Target, an Archaeoglobi cob(I)yrinic acid a,c-diamide adenosyltransferase: MKPGWTRTLLGEAFKDSLVVECVGVVDEANAFVGVAKVFAKKEEVRKTLKEVQKRLFRVCEEFAMGRKVTEKELEWINSEIEKLESEVPKMKSFVILEKDPATAFLSAARAVVRRAERRAFTLYRNGFVSETSVEWLNRLSYLLYLLTLKEGEEFEEVHF

Starting nanobody, numbered sequentially rather than by an antibody scheme: QVQLVETGGGLVQAGGSLRLSCVASGGTFSLYYMGWFRQAPGKERDFVAGIRVSDGSTYYQDSVKGRFTISRDNAKNTVYLQMNSLKPEDTAVYYCKALNLRGGLGGLDLYVWGRGTLVTVSS

The two are predicted to dock like this:
Amino acid sequence: MKPGWTRTLLGEAFKDSLVVECVGVVDEANAFVGVAKVFAKKEEVRKTLKEVQKRLFRVCEEFAMGRKVTEKELEWINSEIEKLESEVPKMKSFVILEKDPATAFLSAARAVVRRAERRAFTLYRNGFVSETSVEWLNRLSYLLYLLTLKEGEEFEEVHF
Amino acid sequence: QVQLVETGGGLVQAGGSLRLSCVASGGTFSLYYMGWFRQAPGKERDFVAGIRVSDGSTYYQDSVKGRFTISRDNAKNTVYLQMNSLKPEDTAVYYCKALNLRGGLGGLDLYVWGRGTLVTVSS
């Protein structure tokens, strides 16, 4: 086998393994978003979580098929964030967010999205995906935090 | 498992046309996306065009928009790439790729590549 051939074949397999890992974490996040959606009591939260699930598939189109995430996708998520920021209380202290299944699974989904972001950043550093796709996942973890506040009505402050 | 076979490559003069075909077989009911990529000598494999199975939506790399058309025959599990107004810079091995959600996200069968078909555009 010629030297260039071995490196080329290993390079493609390396990219494939990183993509599969990243998409797998996104799939896990999507599952937790789905559970949170099923338990959510507020219609606005359920509608937004359904749209999040659809857009997680859209992000995977870049990772697997090369259809780059654009500013249009960022506009949607930033608009949702801005709306929710005007509706939820500002936290003054460290709080426990989870008090029912919906808020618990929203918090779990947020944690898994942050892991997906780290996997996507690895893809980005290798030149395989856009910075925009990583930014979208970053904004999603914040959106899920805001949705947790919107779904929950009261929170337990942590006193040390 | 899903298998992809490309056909239709060959030698063509600049300005000419070719139609590539990609036939998918083996466990194809879960196909989500199909698309075409190309790899020119010394370059990385680049996205060319894609089609979503569920609604037929198409997506193109800017450099081929208006010249290439992707289409799908659902009954035959076949994706076509009609390449018009070919240029020497379109010379590459063209690969078909399919995204299959049945294998689960995170499995090695998330997507599959075809073996490729060579397109050479002479000036």

The target site spans helical residues E12, K15, D16, V19, V20, V23, F57, C60, E61, A64 and M65, plus loop residues G66, R67 and F128. Every structure and outcome here comes from computation, not from measurement. Each mutant changes one binder residue in the reference, the best design so far.

## Mutant 1: K97->M

Binder K97, in CDR3, hydrogen-bonds to the backbone of target A64 and lies against M65. Does K97->M leave modelled binding intact?

Prediction: No, it severely impairs binding, and no reliable pose emerges. Methionine has similar reach but cannot donate that hydrogen bond, which may anchor the complex. K97 stays.

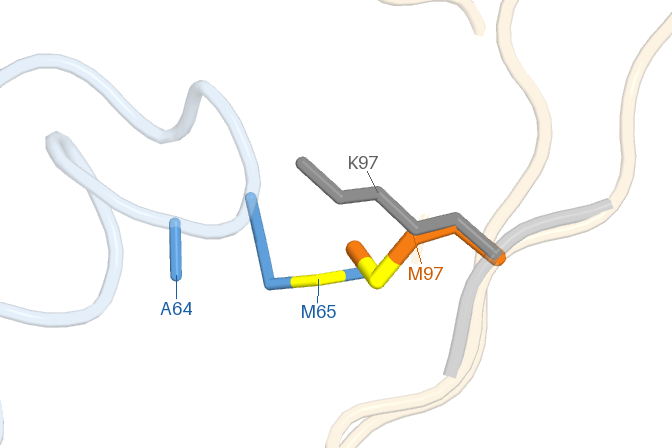
K97->M overlaid on the earlier pose near target A64 and M65, with the old side chain gray, the new one orange and target residues blue. The close-ups each come from a single predicted structure, whose polar contacts are dashed; a bond that most other predictions lack is treated as absent in the text.

## Mutant 2: R52->E

In CDR2, R52 forms a salt bridge with target E61 but also sits near the like-charged R67. Does R52->E reduce predicted binding?

Prediction: Yes, sharply, leaving no dependable pose. Facing E61 with another negative charge probably costs more than any attraction to R67 repays. R52 stays.

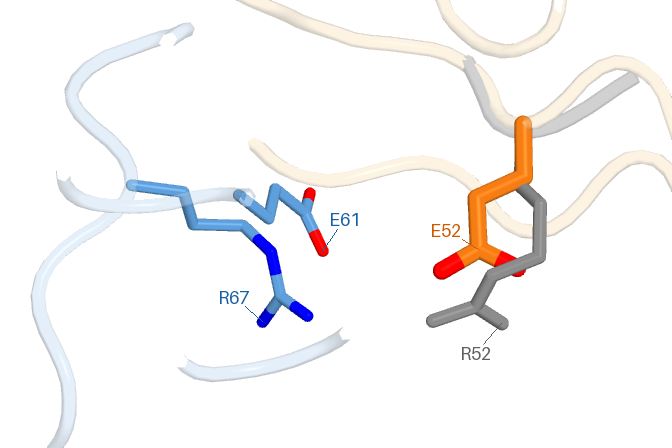
R52->E with target E61 and R67.

## Mutant 3: G106->A

G106, in CDR3, only grazes target G24. Is this binder improved by G106->A?

Prediction: It appears so. A106 makes no lasting target contact, while binder Q39 meets target T8 and binder Y33 lets go of E61 and M65. Alanine may restrain the flexible loop, though the contacts do not settle the cause. This mutant becomes the reference.

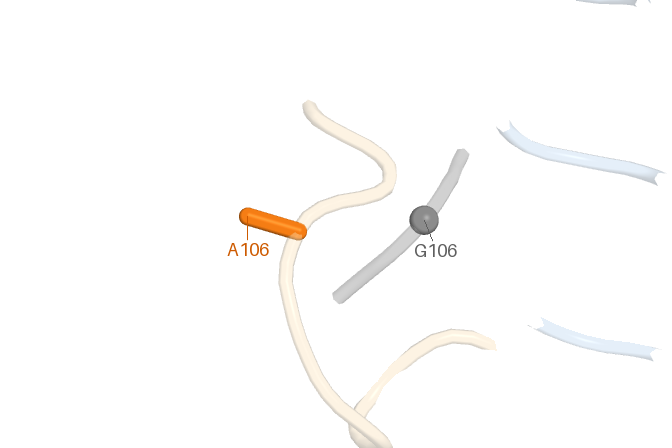
G106->A, with the old binder overlaid on the new pose and no target residue close enough to draw.

## Mutant 4: G107->N

Its CDR3 neighbor G107 has no stable contact with the target. Is the G107->N mutant expected to bind more tightly than the reference?

Prediction: No, less tightly. N107 also stays clear of the target, and binder Y33 regains E61 and M65, so the contacts leave the decline unexplained. The change is dropped.

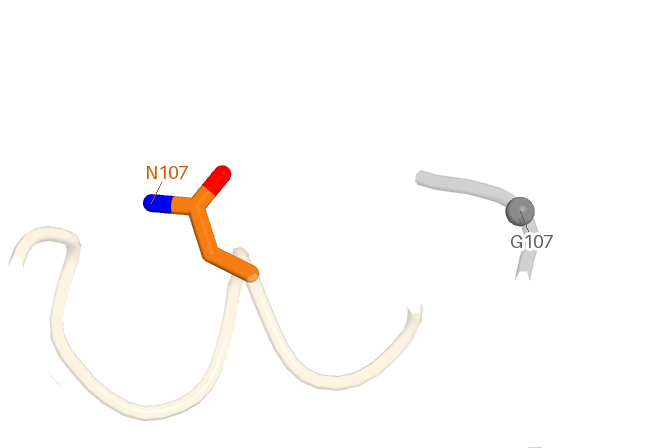
G107->N, with the old binder overlaid on the new pose and no target residue nearby.

## Mutant 5: Y59->W

Y59, in CDR2, rests against target M65 and R67. What is the expected effect of Y59->W on affinity?

Prediction: An increase. W59 keeps the R67 contact and hydrogen-bonds to the M65 backbone. Binder Y33 returns to E61 and M65, the binder's R45 backbone bonds to target K15, and Q39 leaves T8. The indole likely suits this spot by combining a broad face with a well-placed NH donor. W59 joins the reference.

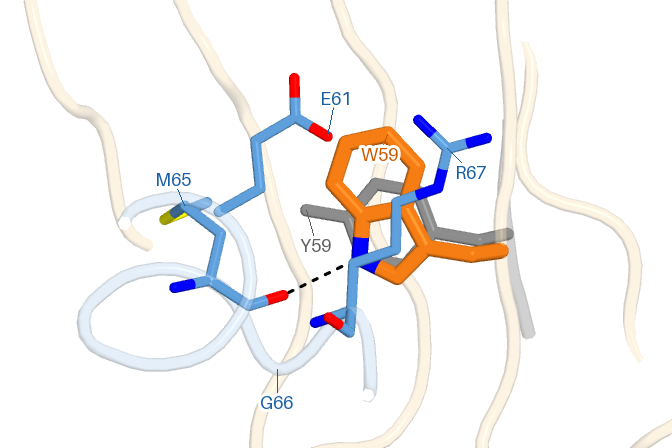
Y59->W with target E61, M65, G66 and R67.

## Mutant 6: W59->E

W59 now bonds to the target's M65 backbone and leans on R67. Does W59->E leave modelled binding intact?

Prediction: No, it badly impairs binding. E59 forms a salt bridge with R67 but loses the M65 bond, and the pose moves. CDR3 gains hydrophobic contacts, while binder Y33 and R45 lose hydrogen bonds. An exposed charge pair seems a poor substitute for the indole. W59 stays.

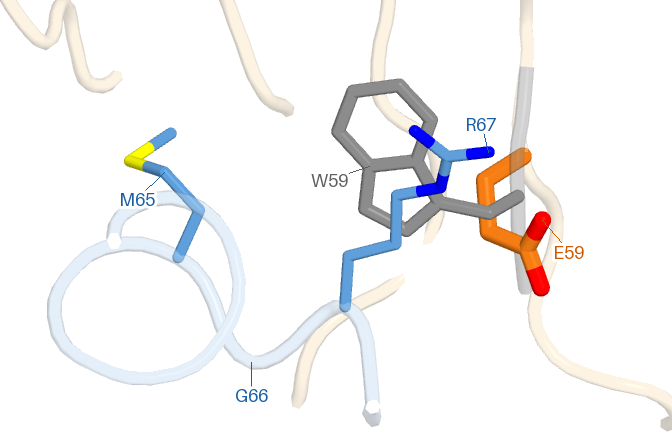
W59->E with target M65, G66 and R67.

## Mutant 7: W59->T

Threonine puts a small polar group where W59 meets target M65 and R67. Does W59->T reduce predicted binding?

Prediction: Yes, greatly. T59 hydrogen-bonds to R67 instead of M65. The binder shifts, with Y32 replacing Y33 as E61's hydrogen-bond partner and R45 losing its backbone bonds. Threonine is probably too short to hold the original arrangement, and it is rejected.

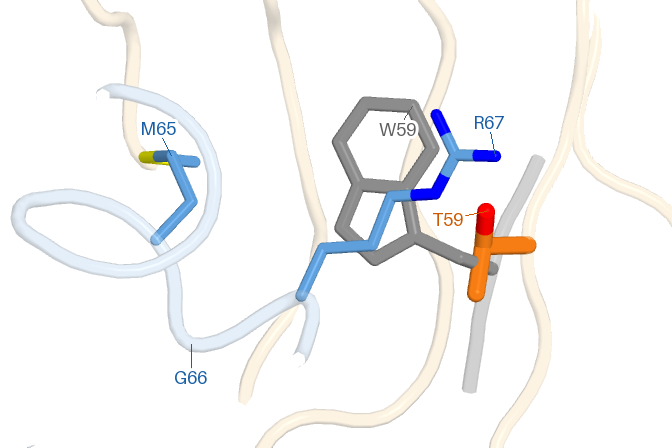
W59->T with target M65, G66 and R67.

## Mutant 8: G107->D

G107 still has no consistent partner on the target. Is this binder improved by G107->D?

Prediction: It appears so, although D107 finds no steady partner either. In a shifted pose, binder W59, L99 and L101 gain packing on target M65, A64 and F57, respectively. Binder L105 leaves F57 and C60, and R45 loses its bond to K15. Since similarly shaped asparagine fared worse, charge may matter, perhaps through loop shape. D107 is carried forward.

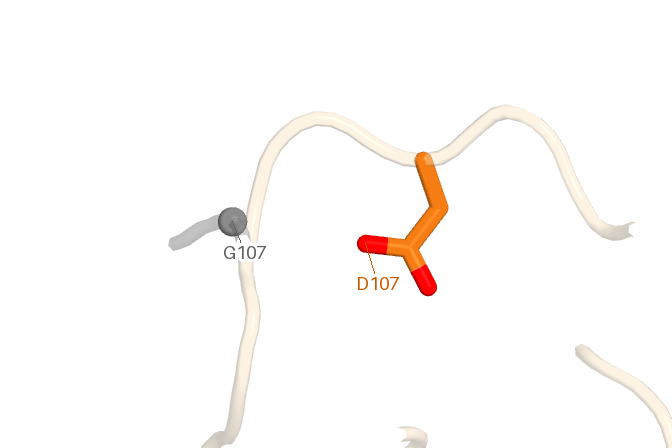
G107->D, with the old binder overlaid on the new pose and no target residue in range.

## Mutant 9: W59->Q

W59 now packs against both target M65 and R67, keeping its bond to the M65 backbone. Is the W59->Q mutant expected to bind more tightly than the reference?

Prediction: No, far less tightly. Q59 touches only R67, binder Y32 again displaces Y33 at E61, and binder F47 loses M65. Glutamine can donate a hydrogen bond but apparently lacks the rigid shape to place it here. W59 stays.

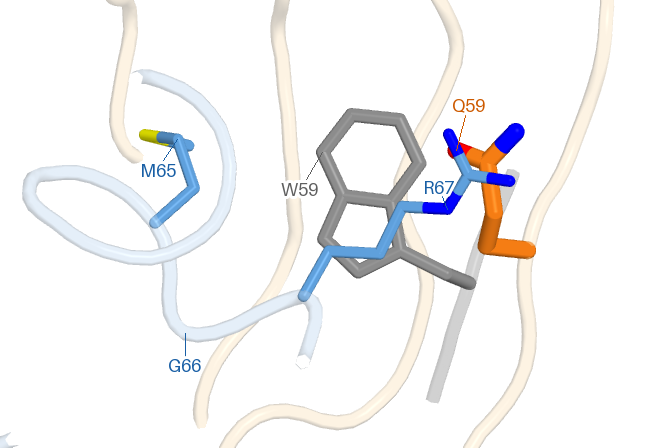
W59->Q with target M65, G66 and R67.

## Mutant 10: L99->Y

L99, in CDR3, sits against target A64 and M65. What is the expected effect of L99->Y on affinity?

Prediction: None to speak of. Y99 keeps those contacts and reaches V23, while binder W59 loses its packing on M65. The gain and loss may cancel. The reference keeps L99.

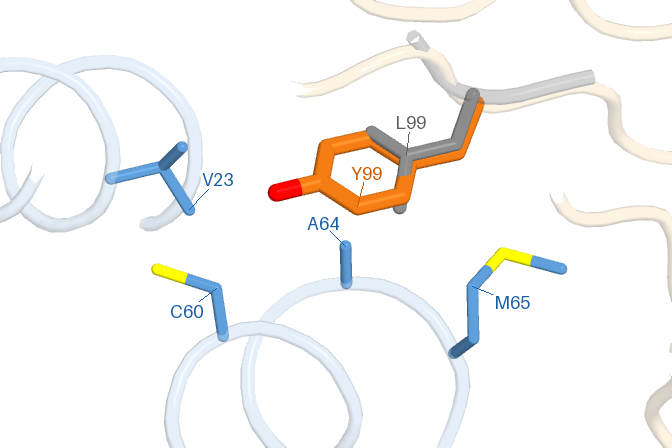
L99->Y with target V23, C60, A64 and M65.

## Mutant 11: G35->Y

G35, in CDR1, just brushes target M65. Does G35->Y leave modelled binding intact?

Prediction: No, binding is heavily impaired, with no credible pose. The ring probably crowds the space where M65 nestles among binder Y33, F37 and K97. G35 stays.

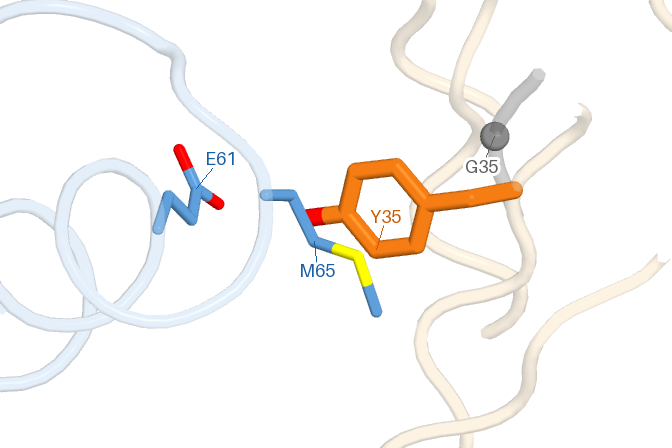
G35->Y with target E61 and M65.

## Mutant 12: W59->Y

This change restores the starting residue where W59 packs on target M65 and R67 and bonds to the M65 backbone. Does W59->Y reduce predicted binding?

Prediction: Yes, by a wide margin. Y59 hydrogen-bonds to R67 and loses M65. As the pose moves, binder L101 leaves F57 and C60, and R45 loses its bond to E12. An aromatic ring alone seems insufficient, as no other residue tried here reproduces tryptophan's backbone bond. W59 stays.

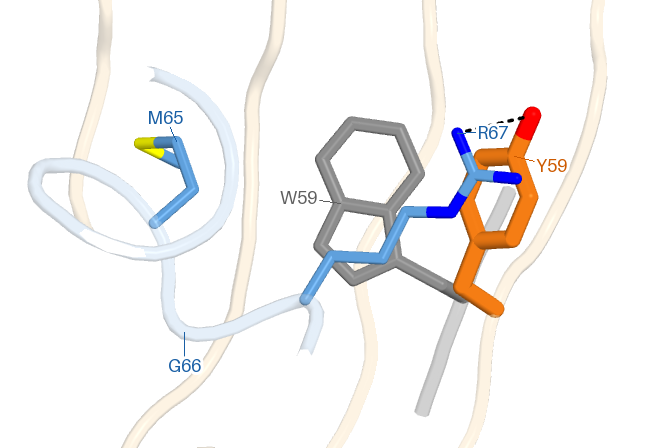
W59->Y with target M65, G66 and R67.

## Mutant 13: Y111->F

Y111, in CDR3, hydrogen-bonds to target D16, including its backbone, and packs against D16, V19 and V20. Is this binder improved by Y111->F?

Prediction: It appears so. F111 gives up the hydrogen bonding but keeps the packing. Beside these valines, the hydroxyl may cost more to strip of water than its bonds return. This mutant becomes the reference.

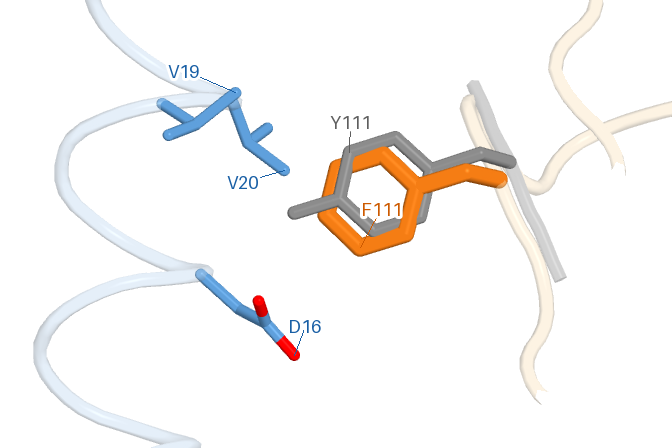
Y111->F with target D16, V19 and V20.

## Mutant 14: R52->W

R52 remains paired with target E61, close to R67. Is the R52->W mutant expected to bind more tightly than the reference?

Prediction: No, much less tightly. W52 scarcely reaches E61. Binder F47 loses G66, and W59 and R45 lose their bonds to M65 and E12. As with glutamate, the missing salt bridge is the likely cause. R52 stays.

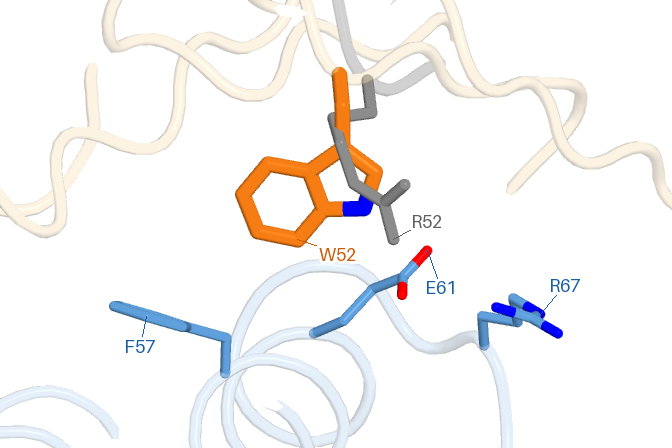
R52->W with target F57, E61 and R67.

## Mutant 15: F111->H

F111 covers target D16, V19 and V20. What is the expected effect of F111->H on affinity?

Prediction: A decrease. H111 retains only V20, and the pose shifts. Binder R45 gains salt bridges to E12 and D16, but L101 leaves F57 and C60, and W59 loses its packing on M65. The smaller, more polar ring probably covers the valines poorly. F111 stays.

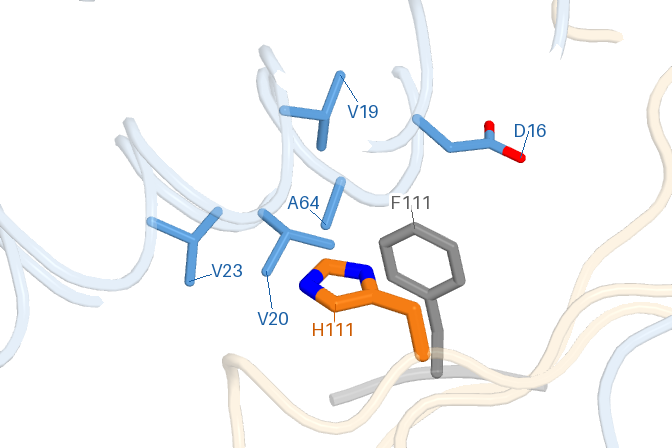
F111->H with target D16, V19, V20, V23 and A64.

## What the target wants

The best design is mutant 13, carrying Y59->W, G106->A, G107->D and Y111->F. It has a confidently modelled interface and is predicted to bind far better than the start.

Its sequence: QVQLVETGGGLVQAGGSLRLSCVASGGTFSLYYMGWFRQAPGKERDFVAGIRVSDGSTWYQDSVKGRFTISRDNAKNTVYLQMNSLKPEDTAVYYCKALNLRGGLADLDLFVWGRGTLVTVSS

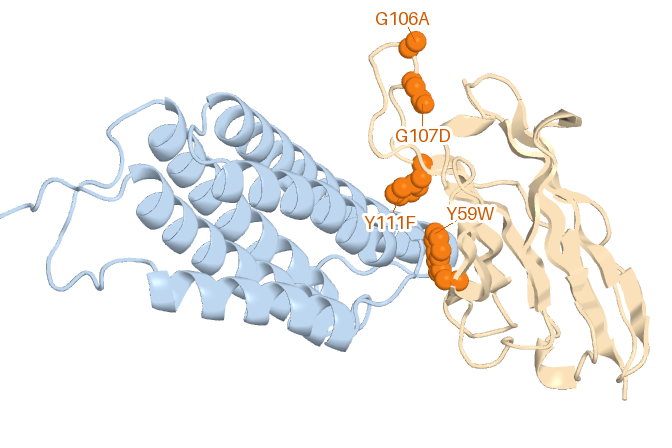
The final complex, with the target pale blue, the binder pale orange and the changed side chains as orange spheres.

The predictions favor a binder that surrounds target M65 with Y33, F37, F47, W59 and L99, leaving room with glycine at 35. They favor tryptophan at binder position 59 and lysine at 97 to bond to the target's M65 and A64 backbone, and arginine at 52 to pair with E61.

Nonpolar side chains suit the neighboring surface. Binder L101 covers target F57 and C60, L110 covers V20 and V23, and phenylalanine at 111 outperforms both more polar rings. Position 99 accepts leucine or tyrosine, while A106 and D107 seem to help indirectly.

The predictions argue against bulk at 35, losing the positive side chain at 52 or 97, and trading W59's hold on M65 for a polar bond to R67.